Student: The target is a gamma-butyrobetaine hydroxylase-like N-terminal domain-containing protein from Alphaproteobacteria, and its site lies mostly along beta strands.

Its sequence is: MFKVTEIRLNKNKSELKVLFDDKFSGKLSSELLRVESPSAEVQGHAPNQKKTPSGKSNIKIENIEPIGNYAIAIKFDDGHSTGIFSWDYLRKLSENKNTLWENYLKRIKDLKLSR

The starting binder is this nanobody: EVQLVESGGGVVQPGGSLRLSCAASGFTLSDYITYWYRQAAGIERELIASITALGTTKYVDSVKGRFTISRDNSENTMYLQMNSLRAEDTGLYYCAKTQQPDIVLKRNDPNVKAVWGQGTLVTVSS

Structure prediction before any mutation:
Amino acid sequence: MFKVTEIRLNKNKSELKVLFDDKFSGKLSSELLRVESPSAEVQGHAPNQKKTPSGKSNIKIENIEPIGNYAIAIKFDDGHSTGIFSWDYLRKLSENKNTLWENYLKRIKDLKLSR
Amino acid sequence: EVQLVESGGGVVQPGGSLRLSCAASGFTLSDYITYWYRQAAGIERELIASITALGTTKYVDSVKGRFTISRDNSENTMYLQMNSLRAEDTGLYYCAKTQQPDIVLKRNDPNVKAVWGQGTLVTVSS
């Protein structure tokens, strides 16, 4: 398990840079973090219940709170604050962000939603 | 020139209160993670509190509930309100900052290249 050692938030509050203790770094947009939030609002209670948030192309991060030594809670400017992003989940997002993003764009299109 | 200047130390009785100030010049204090440290005689400097650019605060367990870090951006000054002081709180108190702005979480300990003042002495005597 890799632990996060440093997080930077850009001035526009639209992107996190996450550095891990193995020196891997990942850049995660606020939009990706919002639409892949590990909260029940987004993930549902079963895999087939996953929601596809729309209208988040300009979402910003308002606050970040550490949770113990293993996660952060992220508050977004749309009021969403229920996602607890573990170090493992941040690593998963960072390593798989292109695939997750392409899948999100497909879901948006298939559901006739907009970003 | 980047400077951090601590003030507000003094002699107090156990159970008393003090408010320390850390005046910053040459940079915008709220763009950085800033810290309070203390150093008792004969021991290593101890990180006791921090505040991030987003305003998130963190405290070491020995001061949690008694000390409050805050800042006034219009004065470019960080504060440490110290309540319920104990003899073990005696020491030199320093402020410091990260070298780079925009860090909202950092798990590793201090940037040795941070600007350190001469400190302000707090003595809790019984």
């Amino acid at each position: 398990m890799f632990k996060v050692t440093e997080i930077r938030l850009n001035k526009n509050k639209s992107e996190l840079k996450v550095l891990f203790d193995d020196k891997f770094s990942g850049k995660l947009s606020s939009e990706l973090l919002r639409v892949e939030s590990p909260s029940a609002e987004v993930q549902g209670h079963a895999p087939n219940q996953k929601k596809t948030p729309s209208g988040k192309s300009n979402i910003k991060i308002e606050n970040i709170e550490p949770i113990g030594n293993y996660a952060i809670a992220i508050k977004f400017d749309d009021g969403h604050s229920t996602g607890i992003f573990s170090w493992d989940y941040l690593r998963k997002l960072s390593e798989n962000k292109n695939t997750l993003w392409e899948n999100y764009l497909k879901r948006i299109k298939d559901l006739k939603l907009s970003r | 020139e980047v400077q951090l200047v601590e003030s507000g130390g003094g002699v107090v009785q156990p159970g008393g209160s003090l408010r320390l100030s850390c005046a910053a010049s040459g940079f915008t204090l709220s763009d950085y993670i800033t810290y309070w440290y203390r150093q008792a005689a004969g021991i290593e400097r101890e990180l006791i509190a921090s505040i991030t650019a987003l305003g998130t605060t963190k405290y070491v367990d020995s001061v949690k509930g008694r000390f409050t870090i805050s800042r006034d951006n219009s004065e470019n000054t960080m504060y440490l309100q110290m309540n319920s002081l104990r003899a073990e709180d005696t020491g030199l108190y320093y402020c410091a900052k990260t070298q780079q702005p925009d860090i909202v979480l950092k798990r590793n300990d201090p940037n040795v290249k941070a600007v350190w003042g001469q400190g302000t002495l707090v003595t809790v005597s019984s």

How do they meet?

Tutor: Every structure here is computed, and every binding outcome is a prediction drawn from a modelled interface, with nothing measured. Numbering runs sequentially along each chain, without an antibody scheme. The binder's CDR3 loop pairs its backbone with target T5, I7 and L9, while L54 and T56 in CDR2 lie against target N63 and I64.

Student: Is the I103Y variant, in CDR3, predicted to be worse at binding than the start?

Tutor: Yes, far worse. Binder I103 rests against target E6 and R8, whereas the tyrosine variant has no reliable placement. The ring may be too bulky there.

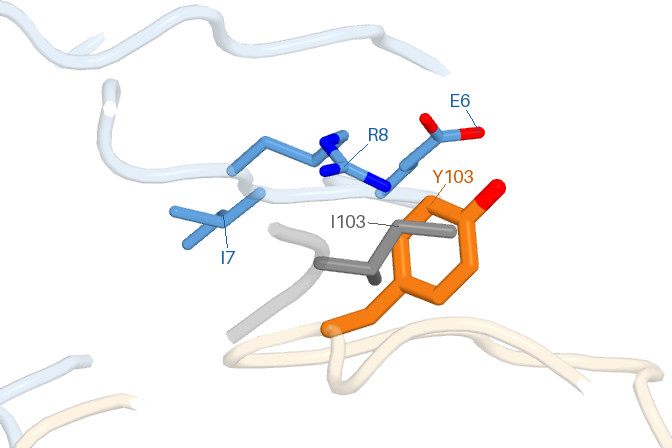
I103Y, with the old side chain gray, the new one orange and target E6, I7 and R8 blue. These views use one predicted model apiece and draw its polar contacts as dashes; the description keeps to bonds found in a majority of the models.

Student: In which direction does L105F, also in CDR3, push predicted binding?

Tutor: Upward, so this variant becomes the incumbent. Leucine touches only target I7. Phenylalanine keeps that contact and its backbone hydrogen bond, and also reaches target V4, T5, P66 and W87, while binder V104 gains target I64. The larger ring probably fills a hydrophobic patch that leucine leaves partly uncovered.

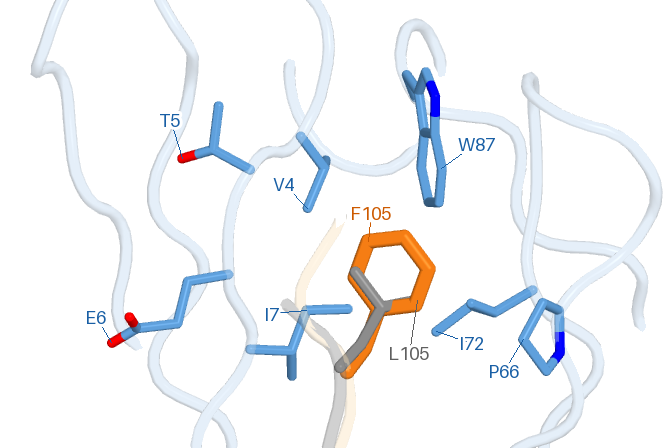
L105F among target V4, I7, P66 and W87.

Student: Does F105Y bind less well than the incumbent?

Tutor: No, it is predicted to bind about as well, and F105 stays. Tyrosine loses target T5 but preserves the other contacts, so the patch seems to tolerate a hydroxyl without rewarding it.

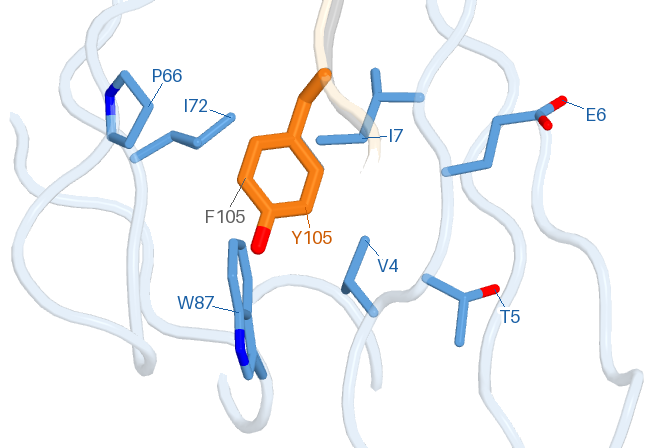
F105Y among target V4, I7, P66 and W87.

Student: Is D31N, in CDR1, worse at binding?

Tutor: No, it is predicted to be about equivalent, and is not kept. Binder D31 forms a salt bridge with target K11, which neutral asparagine only grazes. That charge pair apparently contributes little.

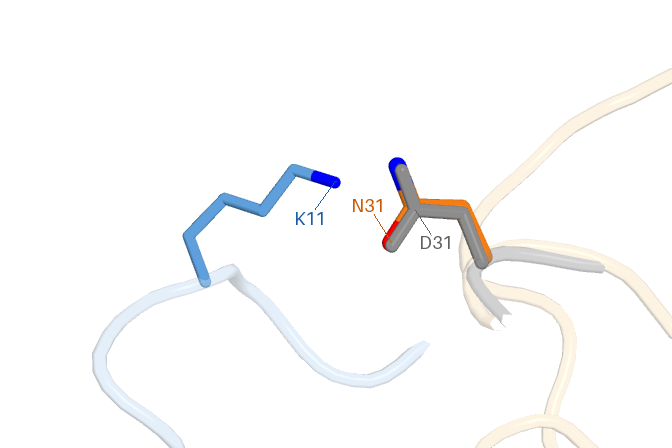
D31N beside target K11.

Student: Which way does I103R move predicted binding?

Tutor: Sharply downward. Isoleucine lies against target E6, and the arginine variant finds no dependable pose. Although glutamate could attract a positive charge, compact nonpolar packing seems to matter more.

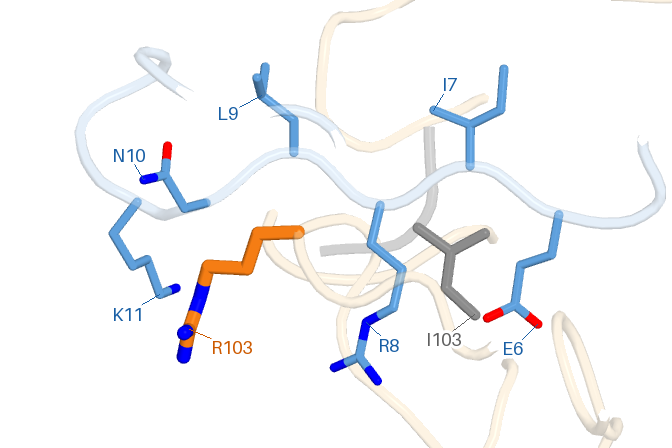
I103R laid onto the incumbent's pose, near target E6, I7 and R8.

Student: Does D102I, in CDR3, bind less well?

Tutor: Yes, far less well in the prediction. Aspartate makes a backbone hydrogen bond with target L9 and a salt bridge with target K11. With isoleucine, the binder's placement is uncertain. A greasy side chain branching close to the backbone may suit this polar spot poorly.

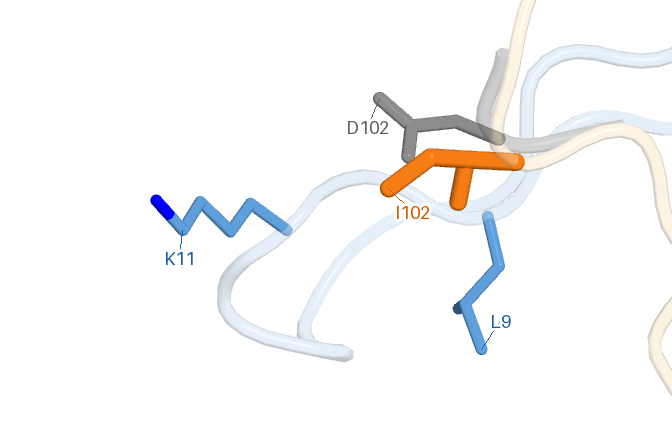
D102I beside target L9 and K11.

Student: Is R107N, further along CDR3, worse than the incumbent?

Tutor: No, predicted binding is much the same, and R107 stays. Asparagine gives up contact with target K3 and a hydrogen bond to target N69, but retains packing and backbone pairing with target T5. Binder I103 also picks up target R8. The backbone probably does the main work at 107.

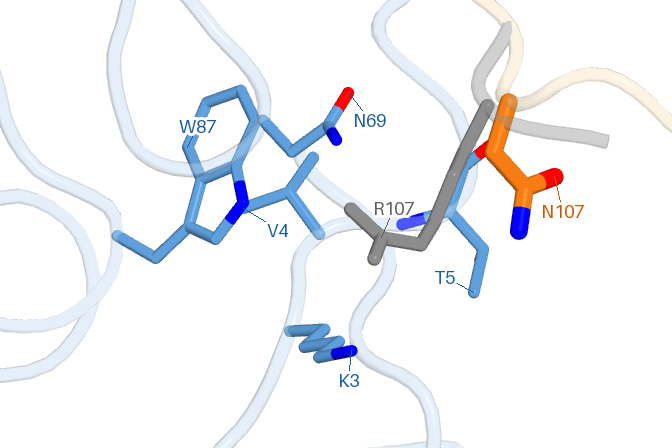
R107N near target K3, T5 and N69.

Student: In which direction does L54R, in CDR2, push binding?

Tutor: The prediction falls steeply. Leucine nestles against target L9, N63 and I64, while the arginine variant cannot be placed with confidence. Putting a charge against those nonpolar side chains is probably costly.

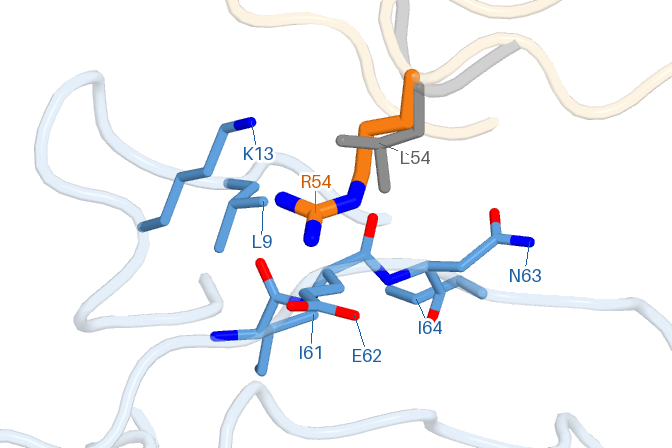
L54R overlaid on the incumbent's pose, near target L9, N63 and I64.

Student: Does F105H bind less well?

Tutor: Yes, it is expected to bind far less well. No trustworthy pose replaces phenylalanine's fit against target V4, I7, P66 and W87. Histidine is aromatic too, but likely too small and polar for this patch.

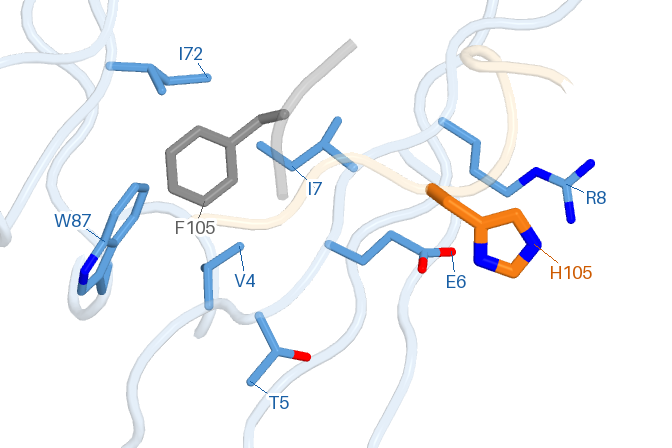
F105H laid onto the incumbent's pose, near target V4, I7 and W87.

Student: Is V104Y, in CDR3, predicted to be worse?

Tutor: Yes, much worse. Valine pairs its backbone with target I7 and tucks against target I7, L9 and I64. The tyrosine variant lacks a convincing pose, perhaps because its ring crowds this space and disturbs the pairing.

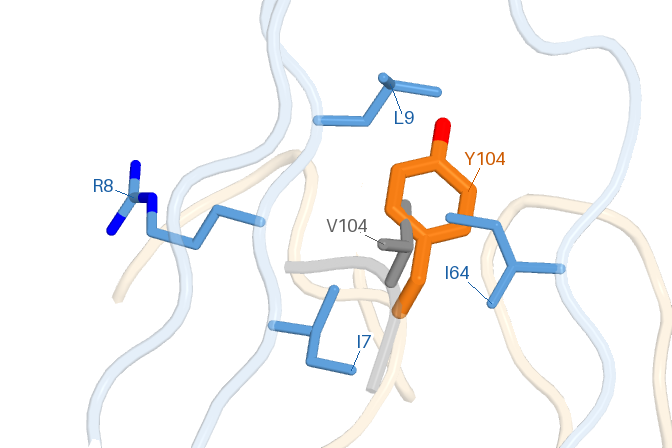
V104Y among target I7, L9 and I64.

Student: Where does I103K send predicted binding?

Tutor: Far downward. Isoleucine's contact with target E6 again gives way to an uncertain placement. Lysine, arginine and tyrosine are all longer and more polar, which suggests a preference for something compact and nonpolar.

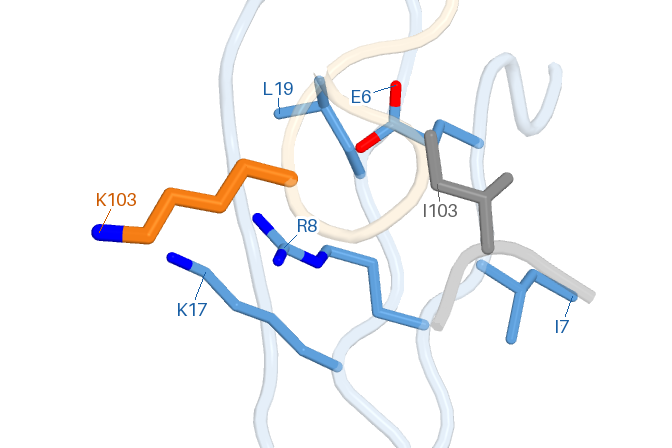
I103K overlaid on the incumbent's pose, near target E6, R8 and K17.

Student: Does D102E bind less well?

Tutor: Yes, predicted binding is weaker. Glutamate keeps the backbone bond to target L9 and touches target N10 and K11, but the salt bridge disappears, and binder Q100 stops packing against target R8. The charge is unchanged, so the added length probably fits awkwardly.

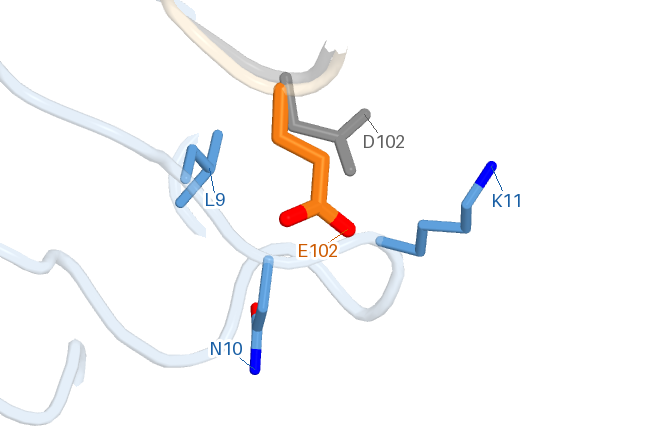
D102E beside target L9, N10 and K11.

Student: Is D102Y worse at binding?

Tutor: No, it is computed to be roughly equivalent, and D102 stays. Tyrosine retains only the backbone bond to target L9, and target K11 loses its salt bridges to binder positions 102 and 31. Those bridges therefore look dispensable, and their loss alone cannot explain the isoleucine or glutamate results.

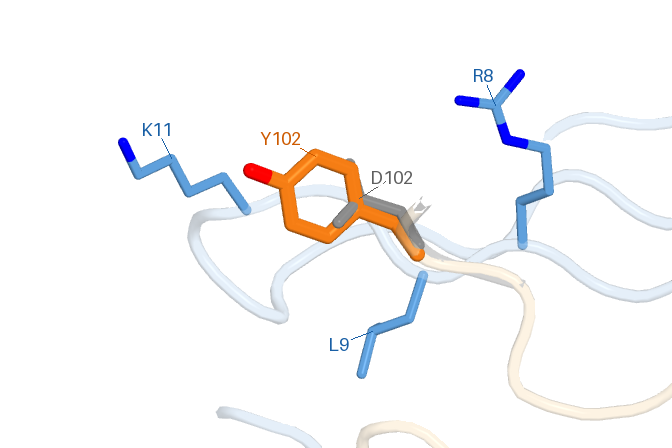
D102Y beside target R8, L9 and K11.

Student: In which direction does I33M, in CDR1, push predicted binding?

Tutor: Strongly upward, and it joins L105F in the incumbent. Neither isoleucine nor methionine makes lasting contact with the target, and binder Q100 loses its packing against target R8, so the contacts do not explain the gain. Flexible methionine might help the binding loops settle, but that is conjecture.

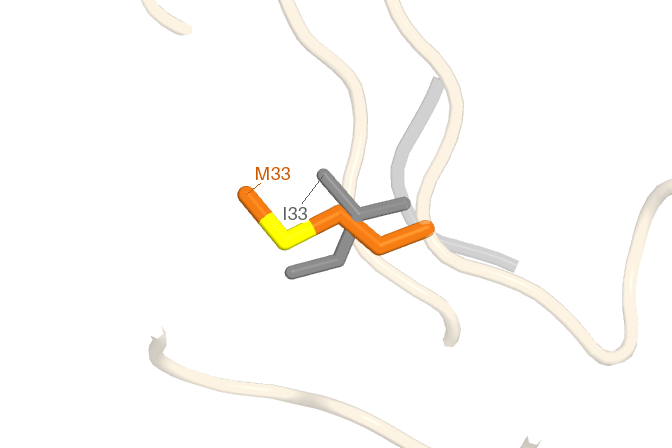
I33M, with no target residue near enough to draw.

Student: Does F105R bind less well than this incumbent?

Tutor: Yes, far less well by prediction, with no reliable pose. Arginine brings a charge where phenylalanine covers target V4, I7, P66 and W87, a surface that probably cannot compensate for stripping water from it.

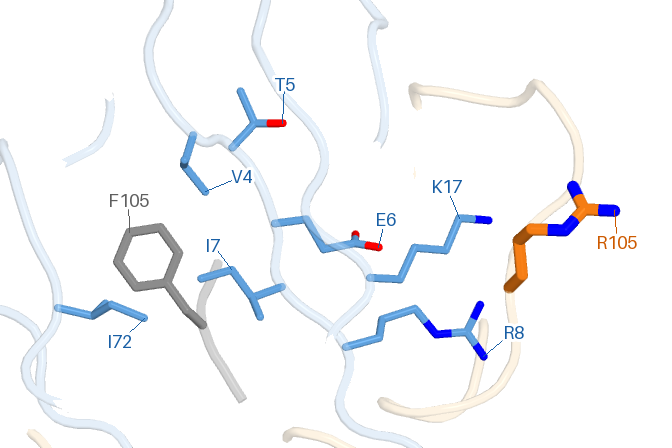
F105R laid onto the incumbent's pose, near target V4, I7 and I72.

Student: With M33 in the binder, is L54R worse than the incumbent?

Tutor: Yes, it is predicted to be far worse. Arginine trades leucine's packing against target L9 and N63 for a hydrogen bond to the backbone of target N10, and binder T56 loses its bond to target I64. The new polar contact seems a poor exchange.

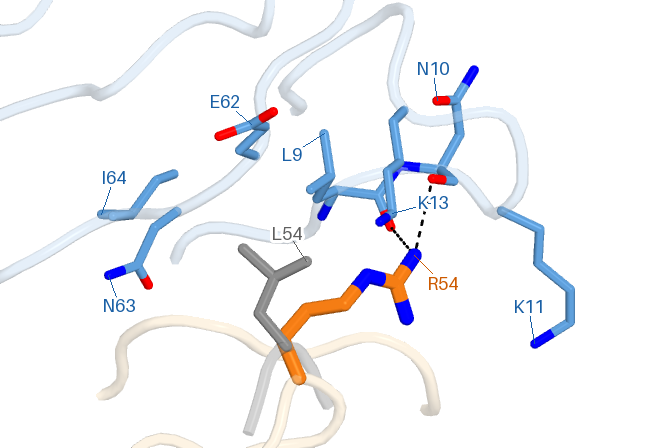
L54R near target L9, N10, N63 and I64.

Student: Which way does L54G move predicted binding?

Tutor: Steeply downward. Glycine has no side chain to cover target L9 and N63, and makes no persistent contact. Since removing leucine hurts even without adding a charge, its packing probably matters in itself.

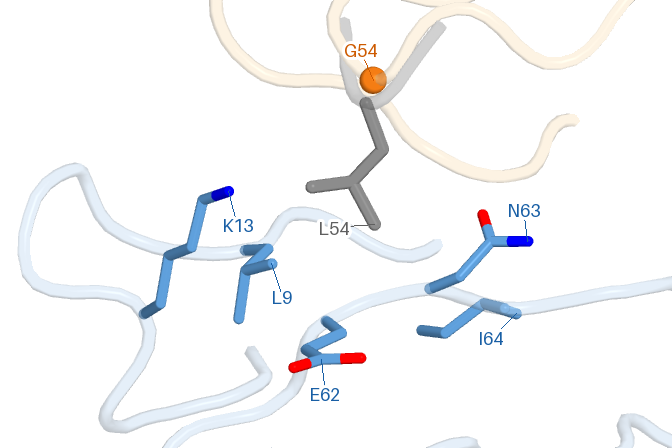
L54G near target L9, N63 and I64.

Student: Which design is best overall?

Tutor: The one carrying L105F and I33M. It is predicted to bind far better than the start, with moderate confidence in its modelled interface.

Its sequence is: EVQLVESGGGVVQPGGSLRLSCAASGFTLSDYMTYWYRQAAGIERELIASITALGTTKYVDSVKGRFTISRDNSENTMYLQMNSLRAEDTGLYYCAKTQQPDIVFKRNDPNVKAVWGQGTLVTVSS

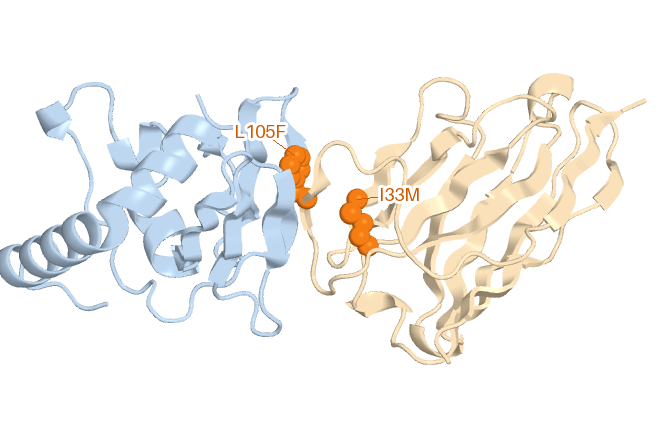
The final complex, with the target pale blue, the binder pale orange and the side chains of binder M33 and F105 as orange spheres.

Student: What does this target want from a binder?

Tutor: The predictions favor a CDR3 whose backbone pairs with target T5, I7 and L9, supported by well-fitted nonpolar side chains. In the binder, that means phenylalanine or tyrosine at 105, compact isoleucine at 103 and valine at 104, plus leucine at 54 in CDR2. They also favor methionine at 33, for reasons the contacts leave open.

Aspartate or tyrosine serves at 102, arginine or asparagine at 107, and the salt bridges to target K11 appear optional. The predictions argue against positive charge at binder positions 54, 103 and 105, tyrosine at 103 or 104, histidine at 105, glycine at 54, and isoleucine or glutamate at 102.